Target, DUF465 domain-containing protein: MAELLEENLGAEIERLVAEHRRYSQRLEELMGKPYLSAEEQMEEVRMKKLKLHAKDLISALEHRAAAVA

Starting antibody Fv, with heavy (H:) and light (L:) chains each numbered sequentially: VH: EVQLLESGGGVVQPGGSLRLSCAASGFTFSSYAMNWVRQAPGRGLEWVSAINAYDGTTYYADSVKGRFTISRDNSKNTLYLQMNSLRAEDTAVYYCAKDEFIKVDGFFAQVTLYWGQGTLVTVSS VL: DIVMTQSPLSLPVTPGEPASISCRSSQSLLYDDDYNELDWYLQKPGQSPQLLIYLASRRFSGVPDRFSGSGSGTDFTLKISRVEAEDVGVYYCMQQLEYPRTFGQGTRLEIK

This is the structural model for those sequences.
Amino acid sequence: MAELLEENLGAEIERLVAEHRRYSQRLEELMGKPYLSAEEQMEEVRMKKLKLHAKDLISALEHRAAAVA
Amino acid sequence: EVQLLESGGGVVQPGGSLRLSCAASGFTFSSYAMNWVRQAPGRGLEWVSAINAYDGTTYYADSVKGRFTISRDNSKNTLYLQMNSLRAEDTAVYYCAKDEFIKVDGFFAQVTLYWGQGTLVTVSS
Amino acid sequence: DIVMTQSPLSLPVTPGEPASISCRSSQSLLYDDDYNELDWYLQKPGQSPQLLIYLASRRFSGVPDRFSGSGSGTDFTLKISRVEAEDVGVYYCMQQLEYPRTFGQGTRLEIK
């Protein structure tokens, strides 16, 4: 487990950052609309939760990671 | 120490094909996104292609889409660029480049940090 | 695709004097209201590019403090407070916000 996580740390960071970008982009699209359908309102709530969760995981990884610079 | 060594450059006729290789060492190859960046003689840098680490998704500059294919072999620590239907404007030094993540107070910056010395591709009739 | 436009394309400088290079993007590089995904590179004669500045304003490790980056959104500037002979080369801005990644045309800095 620990060895696998260390070997894939860069890939895990890349994946989470990409997910965070995707959620942020979708939220921007939804928040730009004057009115949201019921499905879109549910999606907005879900995207906010996913974005926050991704940010929390990214922050945890940032505290663990050995860094360049 | 991160090291990247490109090879496979040469002279080829228009319409021909060439495969570039980049031998990587000094880091866990499978964990990092990799790029090809080219520079025509006396000209500026042009990003060509990337392959990410987490699911192998590939990206291409419009100028090479449909003609070039980036791939990686994690068991050999090697990045590849298959170049088909080559044109005179593809003449360039081709660099292999490794992305890196830099810590930024609770987040990460992705940068293209390590570069090889390049391999020259000349497309000439 | 995001178009990156640099000016000037040629920059002769007397040693010891300041230099300033402009980079403009065709759309905002600001991510999530926090980070401008704009990096600066130097390519010295006969060498591969090297990272100078990331996220518009952060110096990479080992880069002298005479180099500074600034700007936000679409307009960015690289400044060298006092140019030295070792600073000769071509400077590129690059956006890291989206694929395809794109570079400016480059600014050739030369000693007068």

All structures and binding effects described here are computed predictions, not measurements.

## Mutant 1: L:L97R

Problem: In CDR-L3 of the starting design, the first reference, L:L97 only grazes target R21. What does L:L97R do?

Solution: Predicted affinity increases, and this mutant becomes the reference. The arginine sits near the like charge of R21, which does not explain the gain. The benefit may be indirect: H:N52 now contacts target E14, the H:Y54 backbone hydrogen-bonds to E14, and L:Y31 reaches S24.

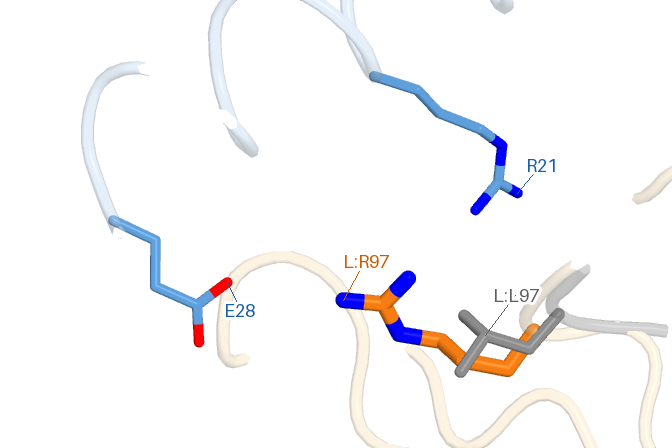
L:L97R near target R21 and E28, with the old side chain gray, the new one orange and target residues blue. In every panel, a dashed line is a polar contact in that particular model; some don't hold up in repeat predictions, and the text doesn't count them.

## Mutant 2: H:K103F

Problem: H:K103 in CDR-H3 hydrogen-bonds to the backbone of target E62 and rests against E62, A65 and A66. How does H:K103F fare?

Solution: The change is predicted to impair binding. The ring touches only E62, while H:G106 loses its hydrogen bond to E62 and H:F107 its contact with K55. This acidic spot probably prefers a flexible, positively charged hydrogen-bond donor.

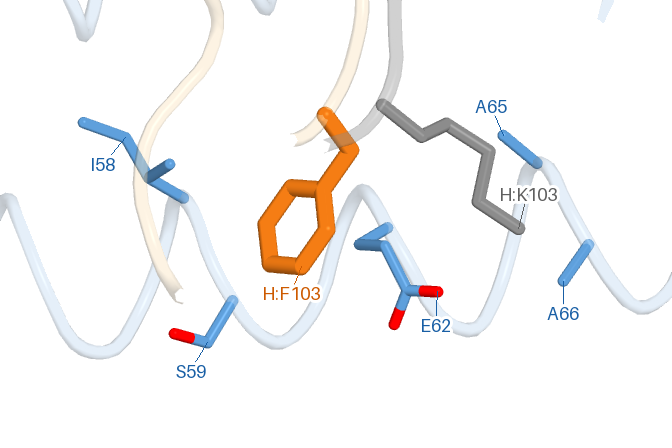
H:K103F beside target E62, A65 and A66.

## Mutant 3: H:G106Y

Problem: The backbone of H:G106 in CDR-H3 hydrogen-bonds to target E62. What follows from H:G106Y?

Solution: Predicted affinity decreases. The tyrosine meets K55, but the backbone bond disappears. H:K103 trades its bond to the E62 backbone for a salt bridge with that residue, H:F107 leaves K55, and H:F108 leaves L61. Glycine may permit a close-fitting loop shape that a bulky residue disturbs.

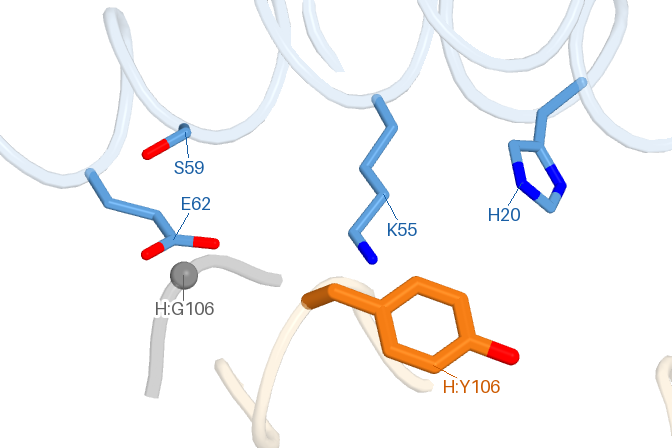
H:G106Y with target K55 and E62.

## Mutant 4: H:T28I

Problem: H:T28 in CDR-H1 lies against target E7. What is the effect of H:T28I?

Solution: Predicted affinity is about the same, so the reference keeps threonine. Isoleucine makes the same contact, suggesting that either branched side chain serves and the hydroxyl adds little.

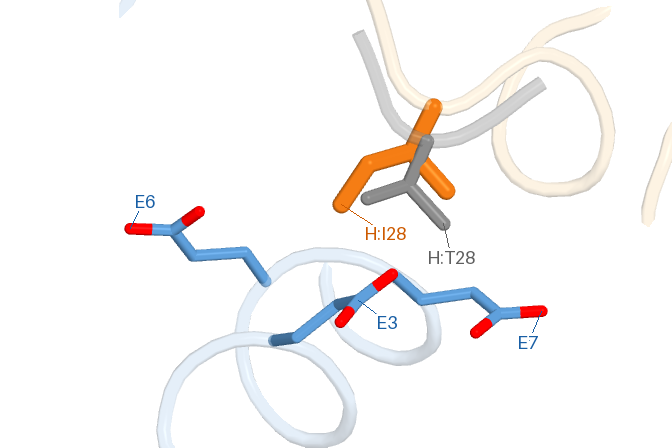
H:T28I next to target E7.

## Mutant 5: L:D32N

Problem: L:D32 in CDR-L1 forms a salt bridge with target K51. How does the design respond to L:D32N?

Solution: The predicted effect is strongly negative, and no reliable binding pose emerges. Asparagine keeps roughly the shape of aspartate but lacks its charge, so the attraction to K51 is probably an important anchor.

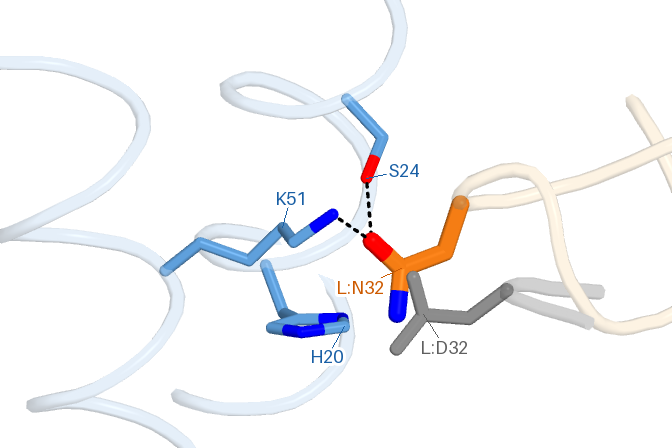
L:D32N with target H20, S24 and K51.

## Mutant 6: H:F107L

Problem: H:F107 in CDR-H3 nestles against target V17, H20, K55 and I58. What happens with H:F107L?

Solution: The change is expected to reduce affinity sharply. Leucine merely brushes I58 and E62. Being hydrophobic is apparently not enough here, and spanning this patch seems to take a broad aromatic ring.

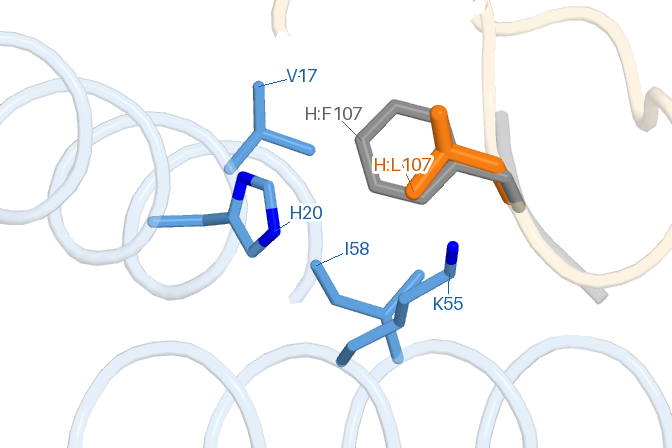
H:F107L among target V17, H20, K55 and I58.

## Mutant 7: H:K103R

Problem: H:K103 contacts target E62, A65 and A66 and donates a hydrogen bond to the E62 backbone. How does H:K103R compare?

Solution: Predicted binding hardly changes, and lysine stays. Arginine touches the same residues, with a salt bridge to E62 replacing the backbone bond, while H:S31 loses its bond to the backbone of E7. Set beside the phenylalanine mutant, this suggests that a long, positive side chain matters more than the exact bond it makes.

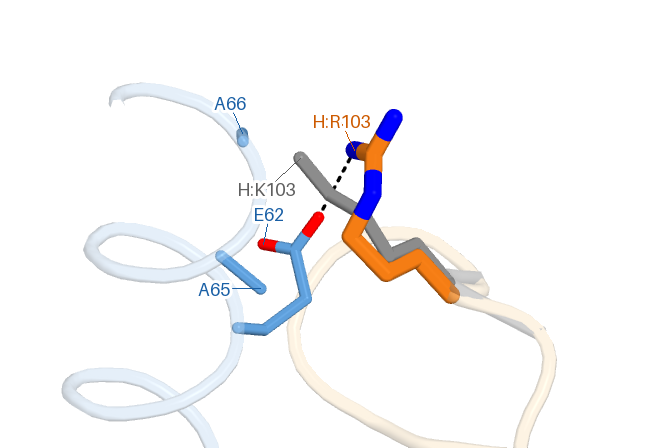
H:K103R beside target E62, A65 and A66.

## Mutant 8: H:F108R

Problem: H:F108 in CDR-H3 sits against target I13, I58, L61 and E62. What does H:F108R do to binding?

Solution: Predicted affinity decreases steeply. Arginine still touches I13 and forms a salt bridge with E62, but gives up I58 and L61. H:K103 and H:G106 also lose their hydrogen bonds to E62. New contacts elsewhere, including a salt bridge from L:D32 to K55, do not compensate. A charged group is probably a poor substitute for a ring on this largely nonpolar patch.

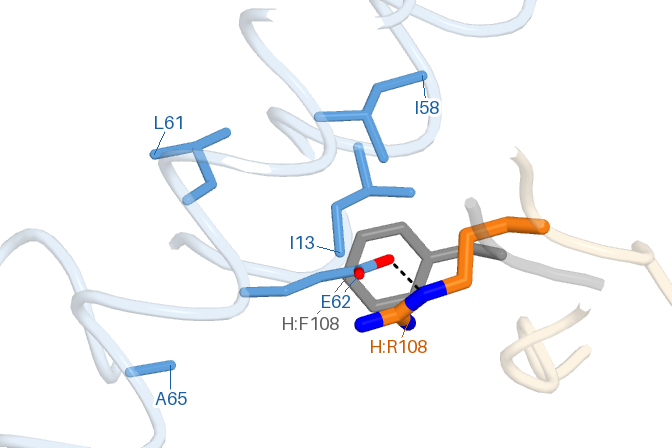
H:F108R among target I13, I58, L61 and E62.

## Mutant 9: L:Y31K

Problem: L:Y31 in CDR-L1 lies against target H20, R21 and S24, hydrogen-bonding to the H20 side chain and the backbones of H20 and R21. What is predicted for L:Y31K?

Solution: The change is predicted to diminish binding greatly. Lysine contacts only R21, bringing like charges together, and the hydrogen bonds vanish. H:F107 also loses K55. Tyrosine probably suits this site because it offers both a flat surface and a hydroxyl without adding positive charge.

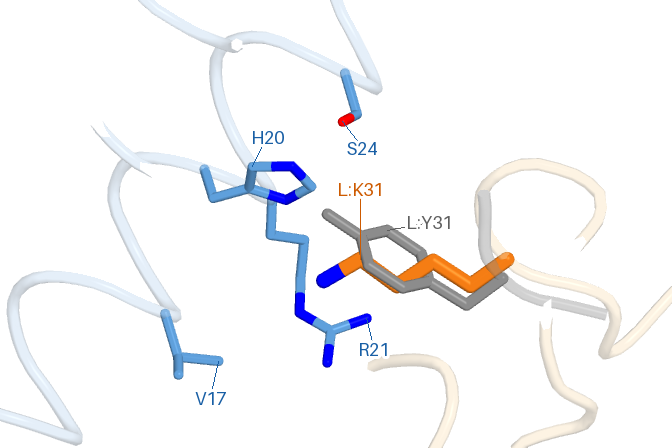
L:Y31K with target H20, R21 and S24.

## Mutant 10: H:F101A

Problem: H:F101 in CDR-H3 covers target I13 and E14. What comes of H:F101A?

Solution: A large decrease in affinity is predicted, and the complex has no dependable pose. Alanine lacks the ring, which likely supplies needed packing against this stretch of helix.

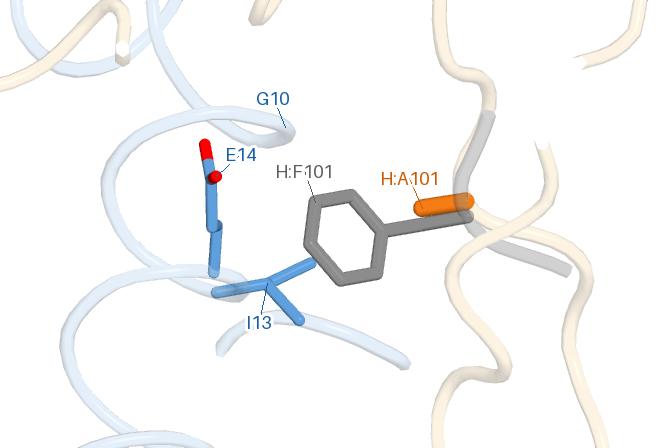
H:F101A near target G10, I13 and E14.

## Mutant 11: H:F101V

Problem: With H:F101 resting on target I13 and E14 in the reference, how does H:F101V fare?

Solution: Here too the predicted effect is strongly negative, with no trustworthy pose. Valine is larger than alanine, but it branches close to the backbone and probably cannot match the reach or flat face of phenylalanine.

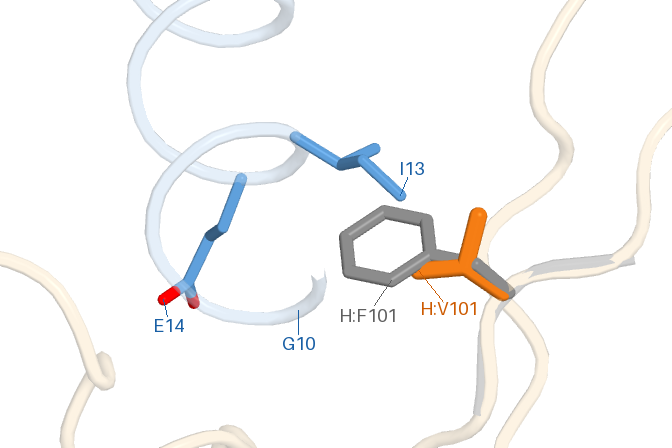
H:F101V laid onto the reference pose, with target G10, I13 and E14.

## Mutant 12: H:F107W

Problem: The ring of H:F107 contacts target V17, H20, K55 and I58. What is the effect of H:F107W?

Solution: The change is predicted to boost binding, and this mutant, which also carries L:L97R, becomes the reference. Tryptophan meets the same residues, and its larger ring probably covers them more fully, consistent with the loss seen for leucine. Elsewhere, L:F60 gains contact with target A2, and H:D105 comes near the like charge of E62.

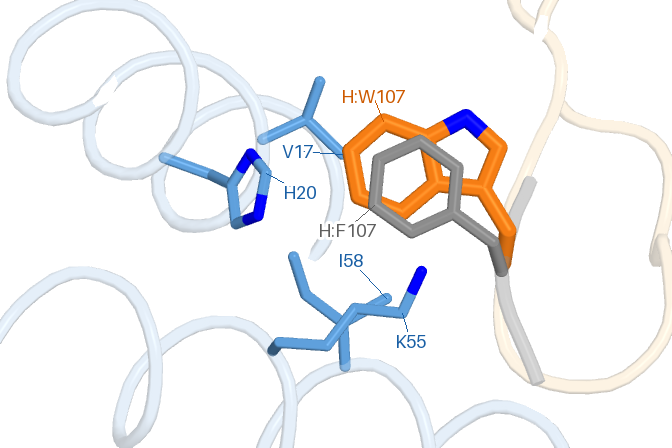
H:F107W among target V17, H20, K55 and I58.

## Mutant 13: L:S61I

Problem: L:S61 in CDR-L2 makes only glancing contact with target M1. What does L:S61I do?

Solution: The predicted effect is neutral, and the change is not kept. Isoleucine touches A69 at the other end of the target chain, while L:F60 loses A2. The chain ends may be too mobile for such contacts to count for much.

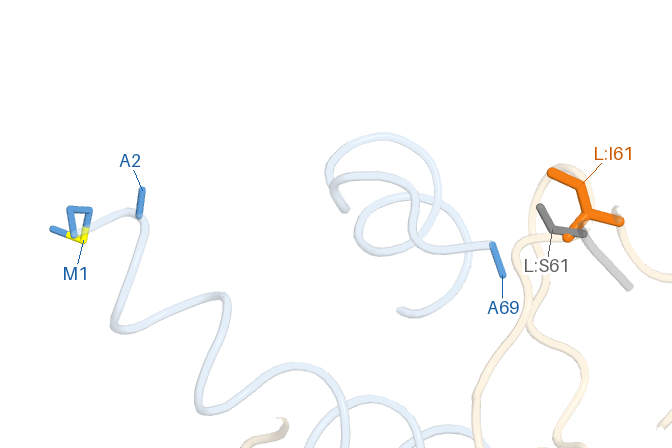
L:S61I near target M1, A2 and A69.

## Mutant 14: H:F108M

Problem: In the current reference, H:F108 contacts target L5, I13, I58, L61 and E62. How does H:F108M compare?

Solution: The change is expected to reduce affinity greatly, and the antibody is modelled in a different pose. There, methionine lies against L27, E28, M31 and K51, and its backbone hydrogen-bonds to K51. Although nonpolar, this flexible side chain seems unable to hold the original site as the rigid ring does.

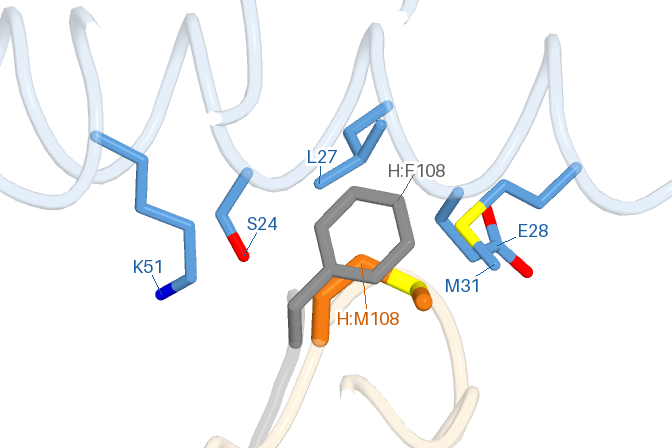
H:F108M with the old binder laid onto the new pose, near target L27, E28, M31 and K51.

## Mutant 15: H:E100K

Problem: H:E100 in CDR-H3 rests on target L4. What follows from the charge reversal H:E100K?

Solution: Predicted affinity is essentially unchanged, so glutamate stays. Lysine finds no lasting target contact. H:Y32 gains packing and a hydrogen bond at E7, while H:F101 loses G10, H:K103 its bond to the E62 backbone, and L:F60 its contact with A2. These shifts may offset one another, and the charge at this position seems to matter little.

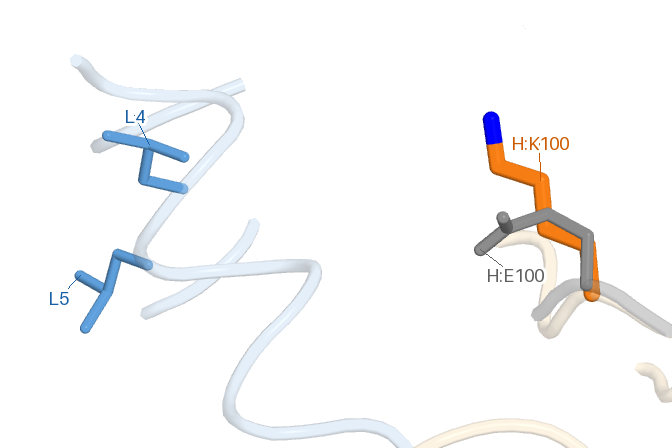
H:E100K near target L4 and L5.

## Mutant 16: H:F108N

Problem: H:F108 lies among target L5, I13, I58, L61 and E62. What is predicted for H:F108N?

Solution: Predicted affinity decreases sharply. Asparagine touches I13 and hydrogen-bonds to E62 but does not reach L5, I58 or L61. H:F101 loses G10, and H:K103 loses its bonds to the backbones of E62 and A65. Together with arginine and methionine, this suggests that the site needs a ring that is both bulky and nonpolar.

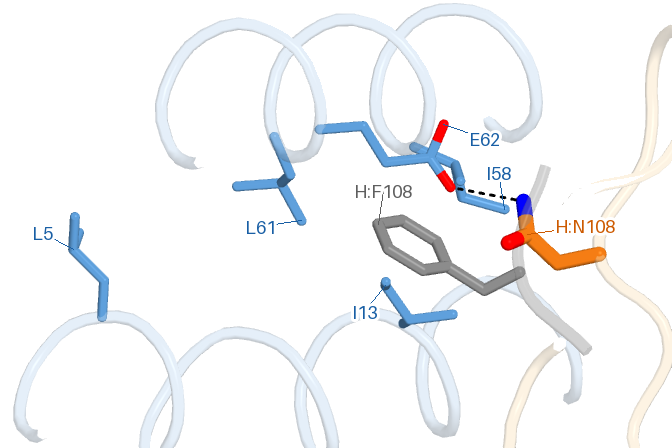
H:F108N among target L5, I13, I58, L61 and E62.

## Mutant 17: L:Y35Q

Problem: L:Y35 in CDR-L1 just skims target K55. How does the design respond to L:Y35Q?

Solution: No clear effect on binding is predicted, and the reference keeps tyrosine. Glutamine makes no consistent target contact. Unlike L:Y31, this tyrosine appears to contribute little to the interface.

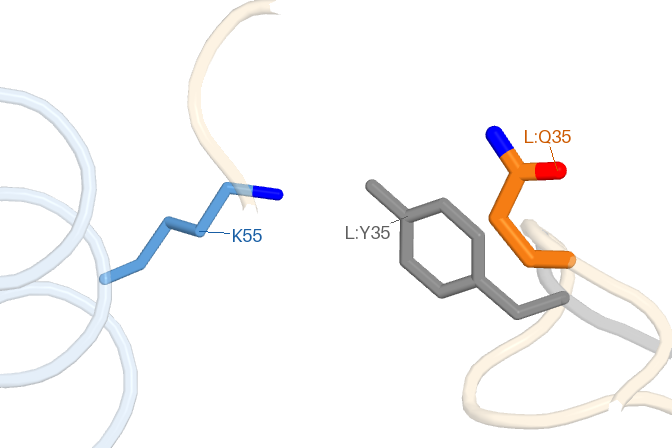
L:Y35Q near target K55.

## Mutant 18: L:S61V

Problem: L:S61 lightly brushes target M1. What happens with L:S61V?

Solution: Predicted affinity holds roughly level, and serine stays. Valine has no stable contact with the target, and L:F60 again loses A2. As with isoleucine, extra nonpolar surface seems to offer little at this edge.

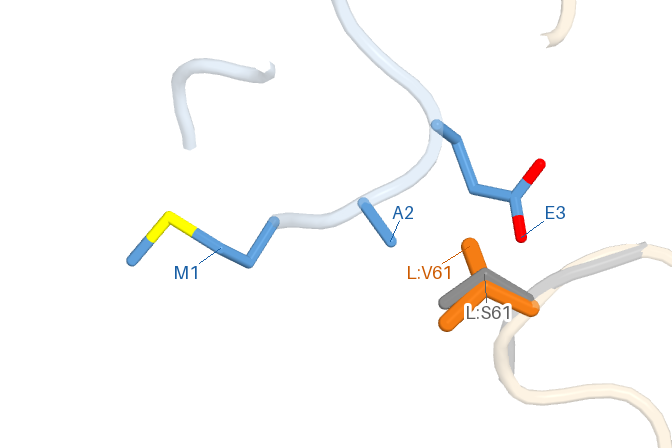
L:S61V near target M1, A2 and E3.

## The final design

The best design carries L:L97R/H:F107W. It has a confidently modelled interface and is predicted to bind better than the starting antibody.

Final sequence: VH: EVQLLESGGGVVQPGGSLRLSCAASGFTFSSYAMNWVRQAPGRGLEWVSAINAYDGTTYYADSVKGRFTISRDNSKNTLYLQMNSLRAEDTAVYYCAKDEFIKVDGWFAQVTLYWGQGTLVTVSS VL: DIVMTQSPLSLPVTPGEPASISCRSSQSLLYDDDYNELDWYLQKPGQSPQLLIYLASRRFSGVPDRFSGSGSGTDFTLKISRVEAEDVGVYYCMQQREYPRTFGQGTRLEIK

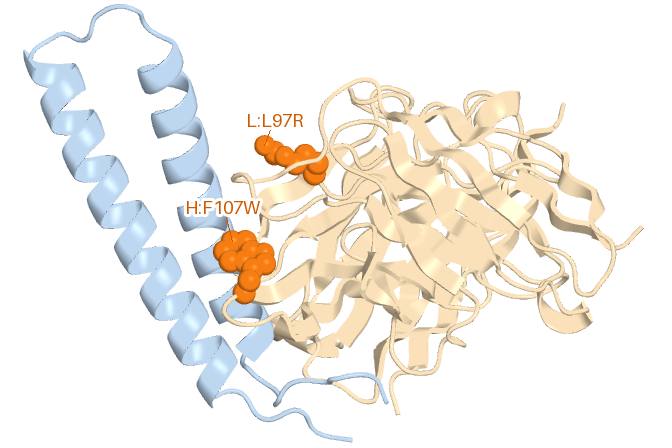
The final complex, with the target pale blue, the binder pale orange, and the side chains of L:L97R/H:F107W as orange spheres.

## What this target wants from a binder

The predictions favor a CDR-H3 that presents large aromatic side chains to the target's helices. H:F101 covers target G10, I13 and E14, and H:F108 fits against L5, I13, I58, L61 and E62. Position H:107 spans V17, H20, K55 and I58, where tryptophan is favored over phenylalanine. Every non-aromatic replacement tried at these positions greatly lowers predicted affinity, even the hydrophobic ones.

Around this core, the predictions favor specific polar partners: a negative charge at L:32 for target K51, tyrosine at L:31 for H20 and R21, and lysine or arginine at H:103 for E62. Glycine at H:106 keeps a backbone hydrogen bond to E62. Arginine is favored over leucine at L:97, although its own contacts do not show why. H:A53 and H:Y54 at target E14, and the salt bridge from L:E37 to R21, also belong to the modelled interface but remain untested.

The changes to avoid are neutralizing L:D32, putting lysine at L:31, placing a ring at H:103 or H:106, and trading the packing of H:F108 for a polar bond to E62. The substitutions tried at H:T28, H:E100, L:Y35 and L:S61 make little predicted difference, so these positions appear to offer the most freedom.